# Nanobody replacements against a phage tail assembly protein

A helical methionine sat amid the binding site on this phage tail assembly protein from Betaproteobacteria, in a hydrophobic patch bordered by acidic residues and arginines. The sequence used may represent one domain of the protein.

Target sequence: MTKITLKKPIKTPSGEVKAITLTREPTRRDLKAAQQITSNEEDQVWHMICSLSAEKLTIEDTEELTLADMRQVMDTFRKVSGLGD

Starting nanobody: DVQLVESGGGLVQPGGSLRLSCAASGRTLFLYDTGWFRQAPGKEREFVVAILADDRTYDAVSLEGRFTISRDNAKNTVYLQINSLRPEDTAVYYCASRFGLRATIEAFLRRISYWGQGTLVTVSS

Structure prediction before any mutation:
């Protein structure tokens, strides 16, 4: 659905990732699944982002994002989820 | 798992200026709504100023714009600049933060997740 082109591609075990594509809107089920993994609100969001990604990112992959790309991804997630509206 | 440590408090004269710092560890504050509250002796804690995750800022109208907030993302630190200090500004100043998914002032004021220990500002008469 929405593609975020990274300013700095990240390296993963499966190769270089140049974009993060959020394939659908998150649902309440996605949130509940994330809440079962962690009680930390920020981590819940990263888990949802990874689950929605076409690139099949892991949480560890997200640690390689620059701060600028981290902000870009989070801003896009807020728009896709409707939480920023 | 966010720790907030305030610094920069002290004794100042009326009309002076002071900058408080809130250093954060554990998480990067630029995804967080962060702000300052204060509590004067015998009074309830009150909102002073906030900077939201989307960089918007809000201040309490009663403070007449004398309080300015900023964020240094590289240092993971939020600053409170206090100008034209008055004796009634004497208080313990607290840094406060929450994850800024909605990034609205209403959400920030409704629920704070992390508090610092506070730093005392004393304005002598």
């Amino acid at each position: 659905m929405t593609k975020i082109t990274l300013k700095k591609p990240i390296k993963t075990p499966s190769g270089e990732v140049k974009a993060i594509t959020l394939t659908r809107e998150p649902t309440r089920r996605d949130l509940k699944a994330a809440q079962q993994i962690t009680s930390n609100e920020e981590d819940q969001v990263w888990h949802m982002i990874c689950s929605l990604s076409a690139e099949k990112l892991t949480i560890e992959d997200t640690e390689e994002l620059t701060l600028a790309d981290m902000r870009q991804v989070m801003d896009t997630f807020r728009k896709v989820s409707g939480l920023g509206d | 798992d966010v720790q907030l440590v305030e610094s920069g408090g002290g004794l100042v004269q009326p009309g002076g200026s002071l900058r408080l710092s809130c250093a954060a560890s554990g998480r990067t504050l630029f995804l967080y709504d962060t702000g300052w509250f204060r509590q004067a002796p015998g009074k309830e804690r009150e909102f002073v100023v906030a900077i939201l995750a989307d960089d918007r800022t809000y201040d309490a109208v009663s403070l007449e714009g004398r309080f300015t907030i900023s964020r240094d993302n590289a240092k993971n630190t939020v600053y409170l600049q206090i100008n034209s200090l008055r004796p009634e500004d004497t208080a313990v100043y607290y840094c406060a933060s929450r994850f800024g998914l909605r990034a609205t002032i209403e959400a920030f004021l409704r629920r704070i997740s992390y508090w610092g220990q506070g730093t005392l500002v004393t304005v002598s008469s």

That methionine is target M74, with each chain numbered sequentially rather than by an antibody scheme. All structures and binding outcomes described here were computed, and none was measured.

## F99K

Lysine replaced F99 in the binder's CDR3, whose ring lay against target E41, E42, V45 and M74. Predicted affinity fell sharply. No reliable bound arrangement emerged, which suggests that a positive charge near the glutamates could not make up for the ring's packing.

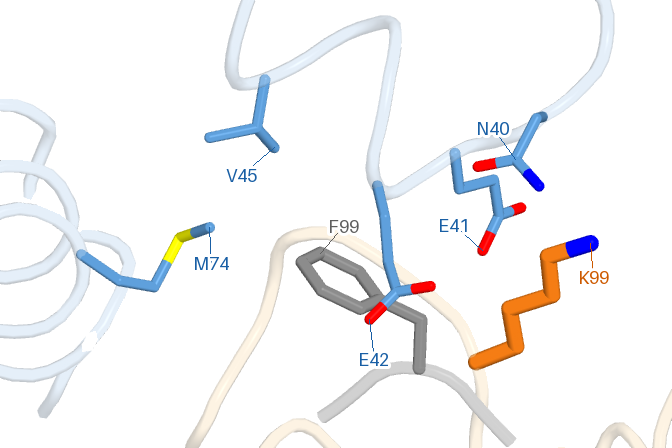
F99K with target N40, E41, E42, V45 and M74, showing the old side chain in gray, the new one in orange and target residues in blue. In every panel, a dashed line is a polar contact in that particular model; the text follows the consensus of the predictions, so the two can differ.

## F99T

The next variant put threonine in place of the same ring. This was computed to be strongly unfavorable. Again the nanobody could not be placed with confidence; threonine was probably too small and polar to cover target V45 and M74.

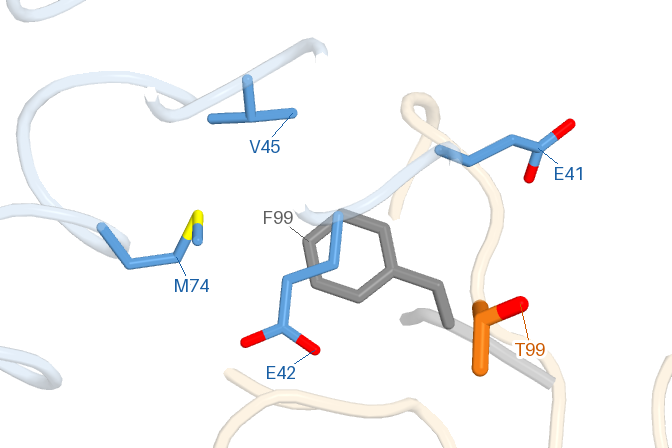
F99T beside target E41, E42, V45 and M74.

## L31R

In CDR1, L31 rested on target M70 and M74 and was changed to arginine. The replacement was predicted to be severely damaging. There was no dependable complex to inspect, but a charged group would plausibly be costly to bury against two methionines.

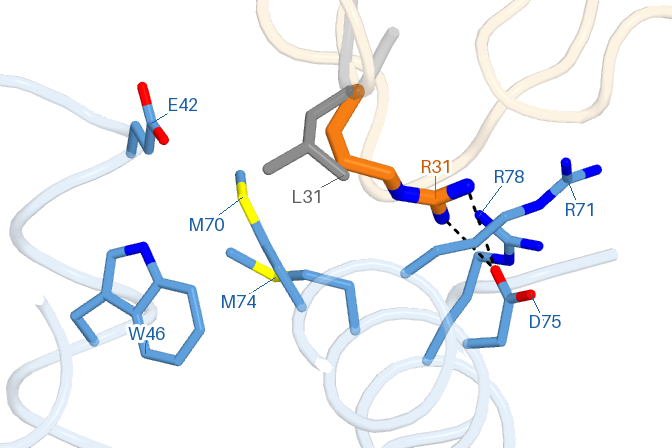
L31R among target residues including M70, R71, M74 and R78.

## L101M

Methionine replaced CDR3 residue L101, which touched target V45, F77 and L83. Predicted affinity was essentially unchanged, and the starting sequence remained the working design. Methionine kept those partners, packed on target R78 and made a backbone hydrogen bond to it. Either hydrophobic side chain apparently suited this patch.

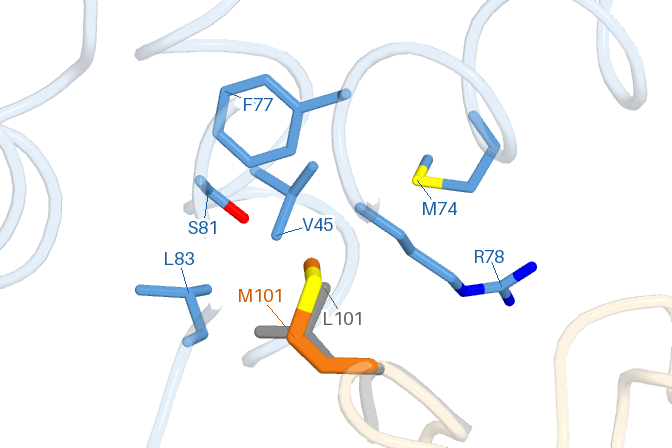
L101M with target residues including V45, F77, R78 and L83.

## F30I

F30 in CDR1 spanned target L67, M70 and R71 before its replacement by isoleucine. Predicted affinity rose, and F30I entered the working design. Isoleucine packed only against target R71, so the contacts alone did not explain the gain. A compact side chain may have fitted more easily beside the helix.

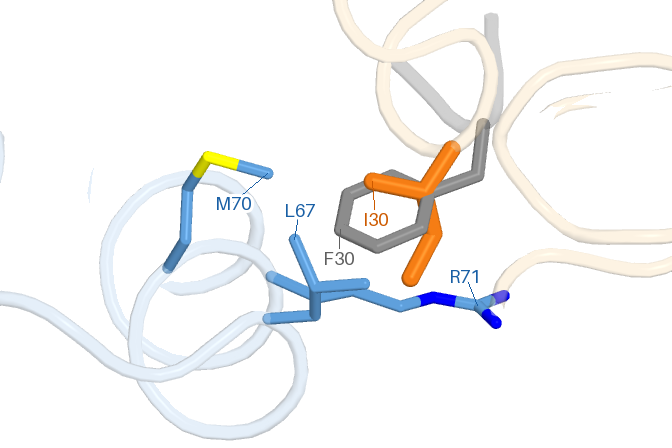
F30I against target L67, M70 and R71.

## R102V+T104V

Valines replaced two CDR3 residues: R102, which grazed target L83, and T104, which grazed target D85. The pair was predicted to be tolerated without benefit and was not kept. V102 still brushed target L83, V104 had no lasting contact, and binder T28 gained packing on target L67. Both replaced side chains seemed peripheral.

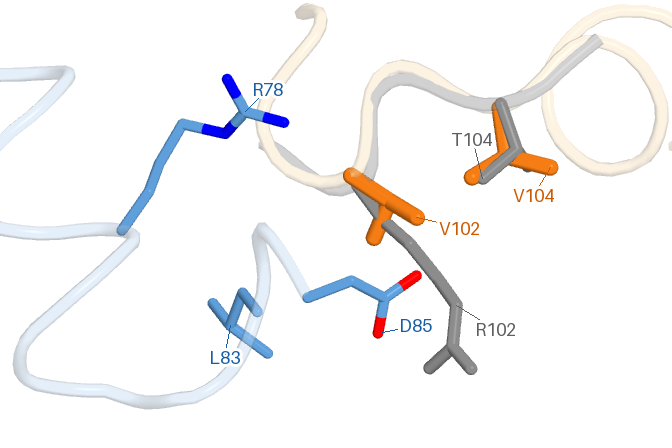
R102V+T104V near target R78, L83 and D85.

## G100E

Glutamate replaced G100 in CDR3, whose backbone hydrogen-bonded to target R78. The variant was computed to be unfavorable. That bond survived and binder L31 gained a backbone bond to the same arginine, but the new carboxylate lay near target E41. Charge repulsion or the loss of glycine's flexibility could account for the decline.

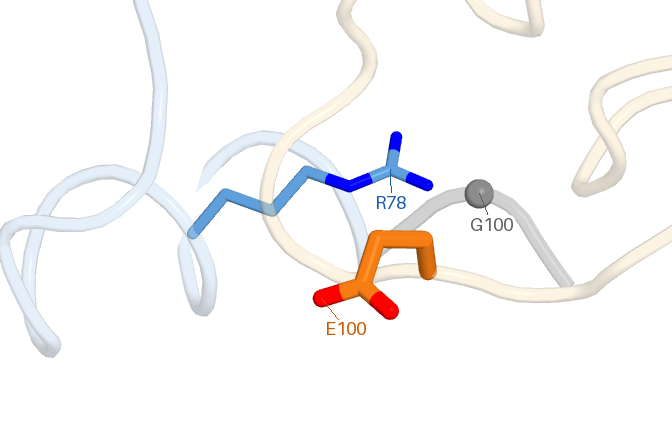
G100E beside target R78.

## A103L

A103 in CDR3, which had no persistent target contact, became leucine. This was predicted to be advantageous and was carried forward. Leucine packed against target R78, while binder T28 and I30 gained contact with target L67. The longer side chain probably reached a nonpolar stretch of the arginine that alanine could not.

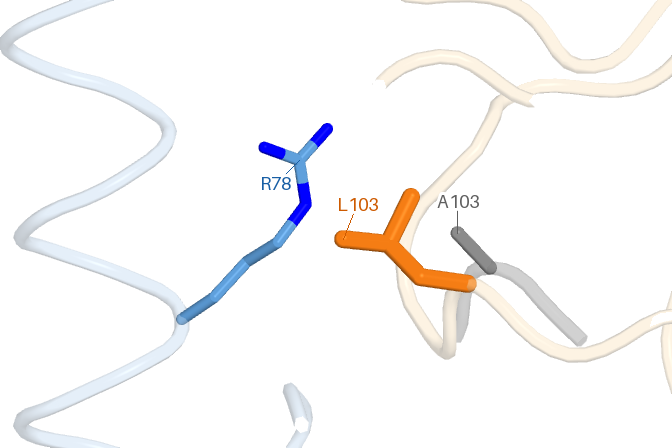
A103L beside target R78.

## L103N

The new leucine, lying against target R78, was then exchanged for asparagine. Predicted affinity fell, so leucine stayed. Asparagine still packed on the arginine, suggesting that the nonpolar character of the contact mattered as well as its presence.

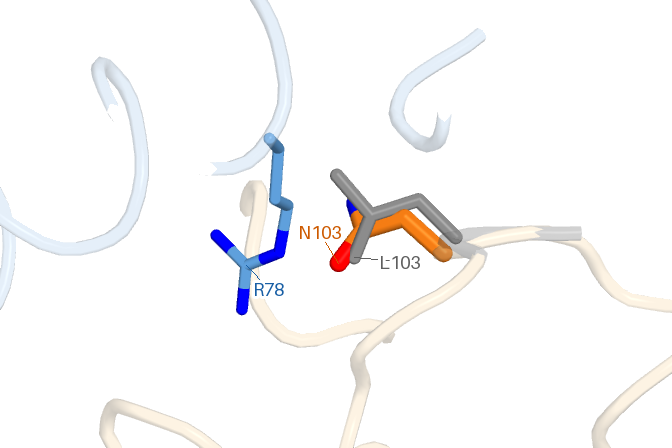
L103N beside target R78.

## R27H

Histidine replaced R27 in CDR1, which hydrogen-bonded to target N40 and formed salt bridges with target E42 and D43. The change was computed to be unfavorable. Histidine only skimmed target E42, and the missing salt bridges were the likely cost. Binder T28 and I30 also left target L67, and a backbone bond to target R78 was lost at binder L101 but gained at L31.

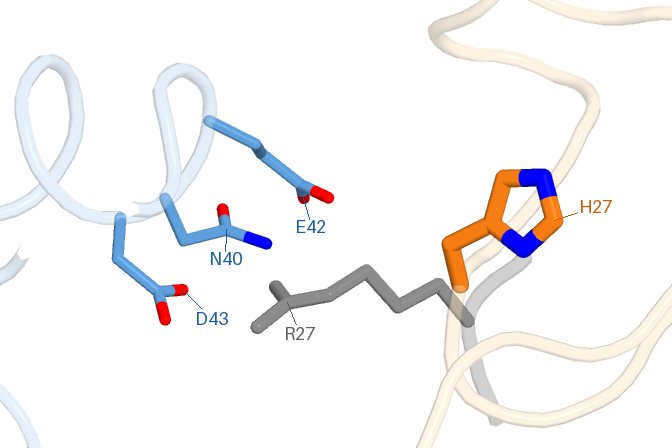
R27H with target N40, E42 and D43.

## D33N+T104N

Asparagines replaced D33 in CDR1 and T104 in CDR3, neither of which consistently touched the target. Predicted affinity rose, and both joined the working design. Neither asparagine made a stable contact, but binder L103 gained a backbone-to-backbone hydrogen bond with target G84, while binder I30 left target L67. The effect may have come through loop shape or charge, and neither replacement could be credited alone.

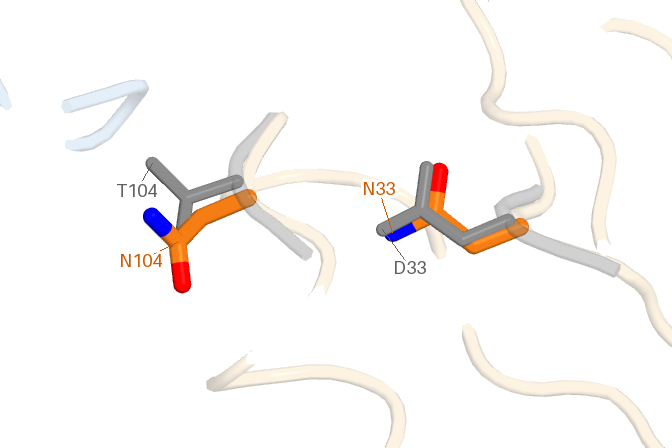
D33N+T104N, with no target residue near enough to be drawn.

## L31G

Glycine at binder position 31 removed the leucine side chain that covered target M70 and M74. Predicted affinity dropped steeply. The glycine backbone bonded to target R78, but the methionine packing was gone. Among other shifts, binder A53 lost its bond to target R71 and binder L101 left target V45. Together with L31R, this pointed to a need for hydrophobic bulk here.

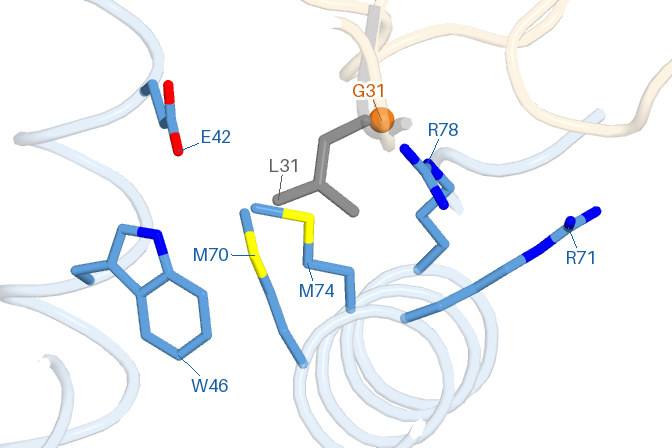
L31G among target residues including M70, M74 and R78.

## R27Y

Binder R27, the partner of target N40, E42 and D43, was next changed to tyrosine. This was predicted to be damaging. Tyrosine made only glancing contact with target E42, and binder D1 lost its hydrogen bond to target N40. Like histidine, it apparently could not stand in for a long, positively charged side chain.

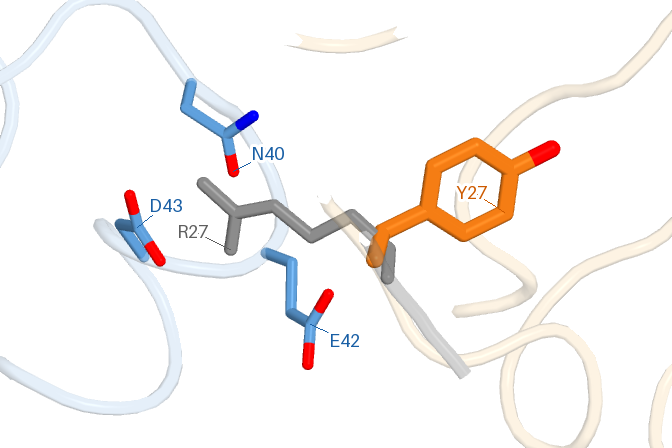
R27Y with target N40, E42 and D43.

## R98Y+L103Y

Two tyrosines went into CDR3, replacing R98, which formed a salt bridge with target E41, and L103, which packed on target R78 and bonded to the backbone of target G84. The combination was computed to be highly unfavorable.

Y98 had no sustained target contact. Y103 stayed on target R78 and traded the G84 bond for hydrogen bonds to target D75 and D85. Binder R56 and N104 also engaged target D85, while binder T28 left target L67. Losing the salt bridge may have outweighed the new polar contacts, though neither replacement was tested separately.

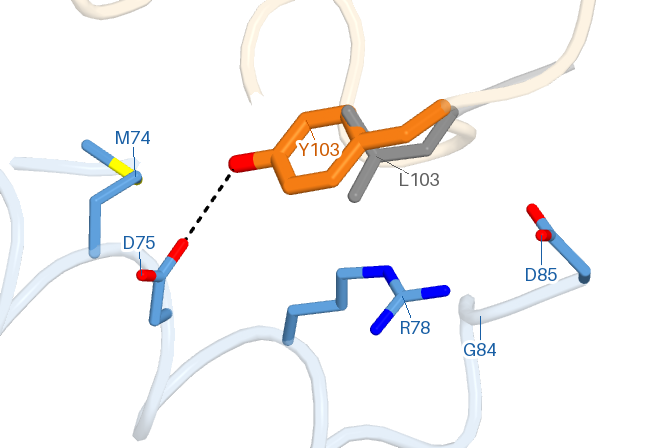
L103Y with target M74, D75, R78, G84 and D85.

## G100D

Aspartate replaced binder G100, whose backbone was bonded to target R78. Predicted affinity fell. Aspartate scarcely reached that arginine, and binder L103 lost its bond with target G84. As with glutamate, the loop may have been disturbed by a negative charge or simply by an added side chain.

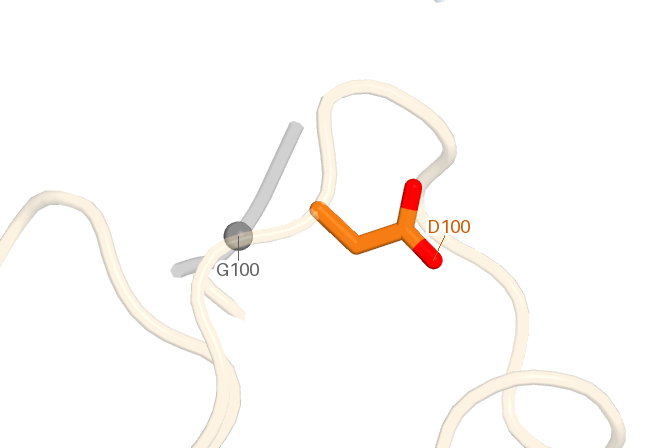
G100D, with no target residue close enough to be drawn.

## I30R

Arginine replaced binder I30, which leaned on target R71. The variant was predicted to be damaging. R30 packed on target L67 and R71 but brought its positive charge near the latter, making repulsion a likely cause. Among the accompanying shifts, binder A53 lost its backbone bond to target R71 and binder T28 left target M70.

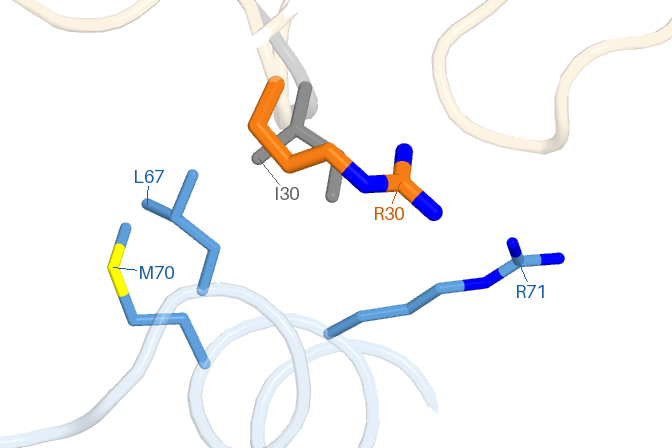
I30R against target L67, M70 and R71.

## F30I+D33N+A103L+T104N

The best design carried these four replacements. Its predicted affinity was far above that of the starting nanobody, and its interface was modelled with confidence.

Final sequence: DVQLVESGGGLVQPGGSLRLSCAASGRTLILYNTGWFRQAPGKEREFVVAILADDRTYDAVSLEGRFTISRDNAKNTVYLQINSLRPEDTAVYYCASRFGLRLNIEAFLRRISYWGQGTLVTVSS

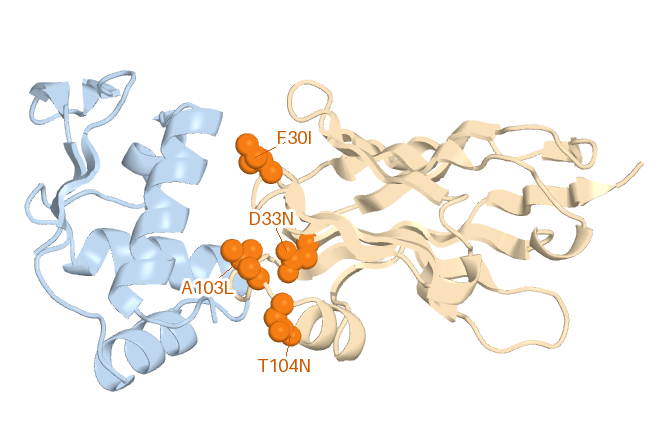
The final complex, with the target in pale blue, the binder in pale orange and the side chains that differ from the start as orange spheres.

The predictions favored a hydrophobic center, with binder F99 over target V45 and M74, and binder L31 over target M70 and M74. Leucine or methionine served at binder position 101, against target V45, F77 and L83. Beside the target's arginines, the preferred residues were aliphatic: binder I30 on target R71 and binder L103 on target R78.

The acidic edge favored positive partners, most clearly binder R27 with target E42 and D43. Binder R98 and R111 paired with target E41, and binder D55 with target R71, although their individual contributions were not isolated. Binder N33 and N104 were favored as a pair without steady target contact.

The replacements to avoid, by these predictions, were small or charged residues at binder positions 31 and 99, histidine or tyrosine at 27, acids in place of G100, arginine at 30 and asparagine at 103. Extra contacts alone did not reliably raise predicted affinity; matching each side chain to the local charge and hydrophobic surface appeared to matter more.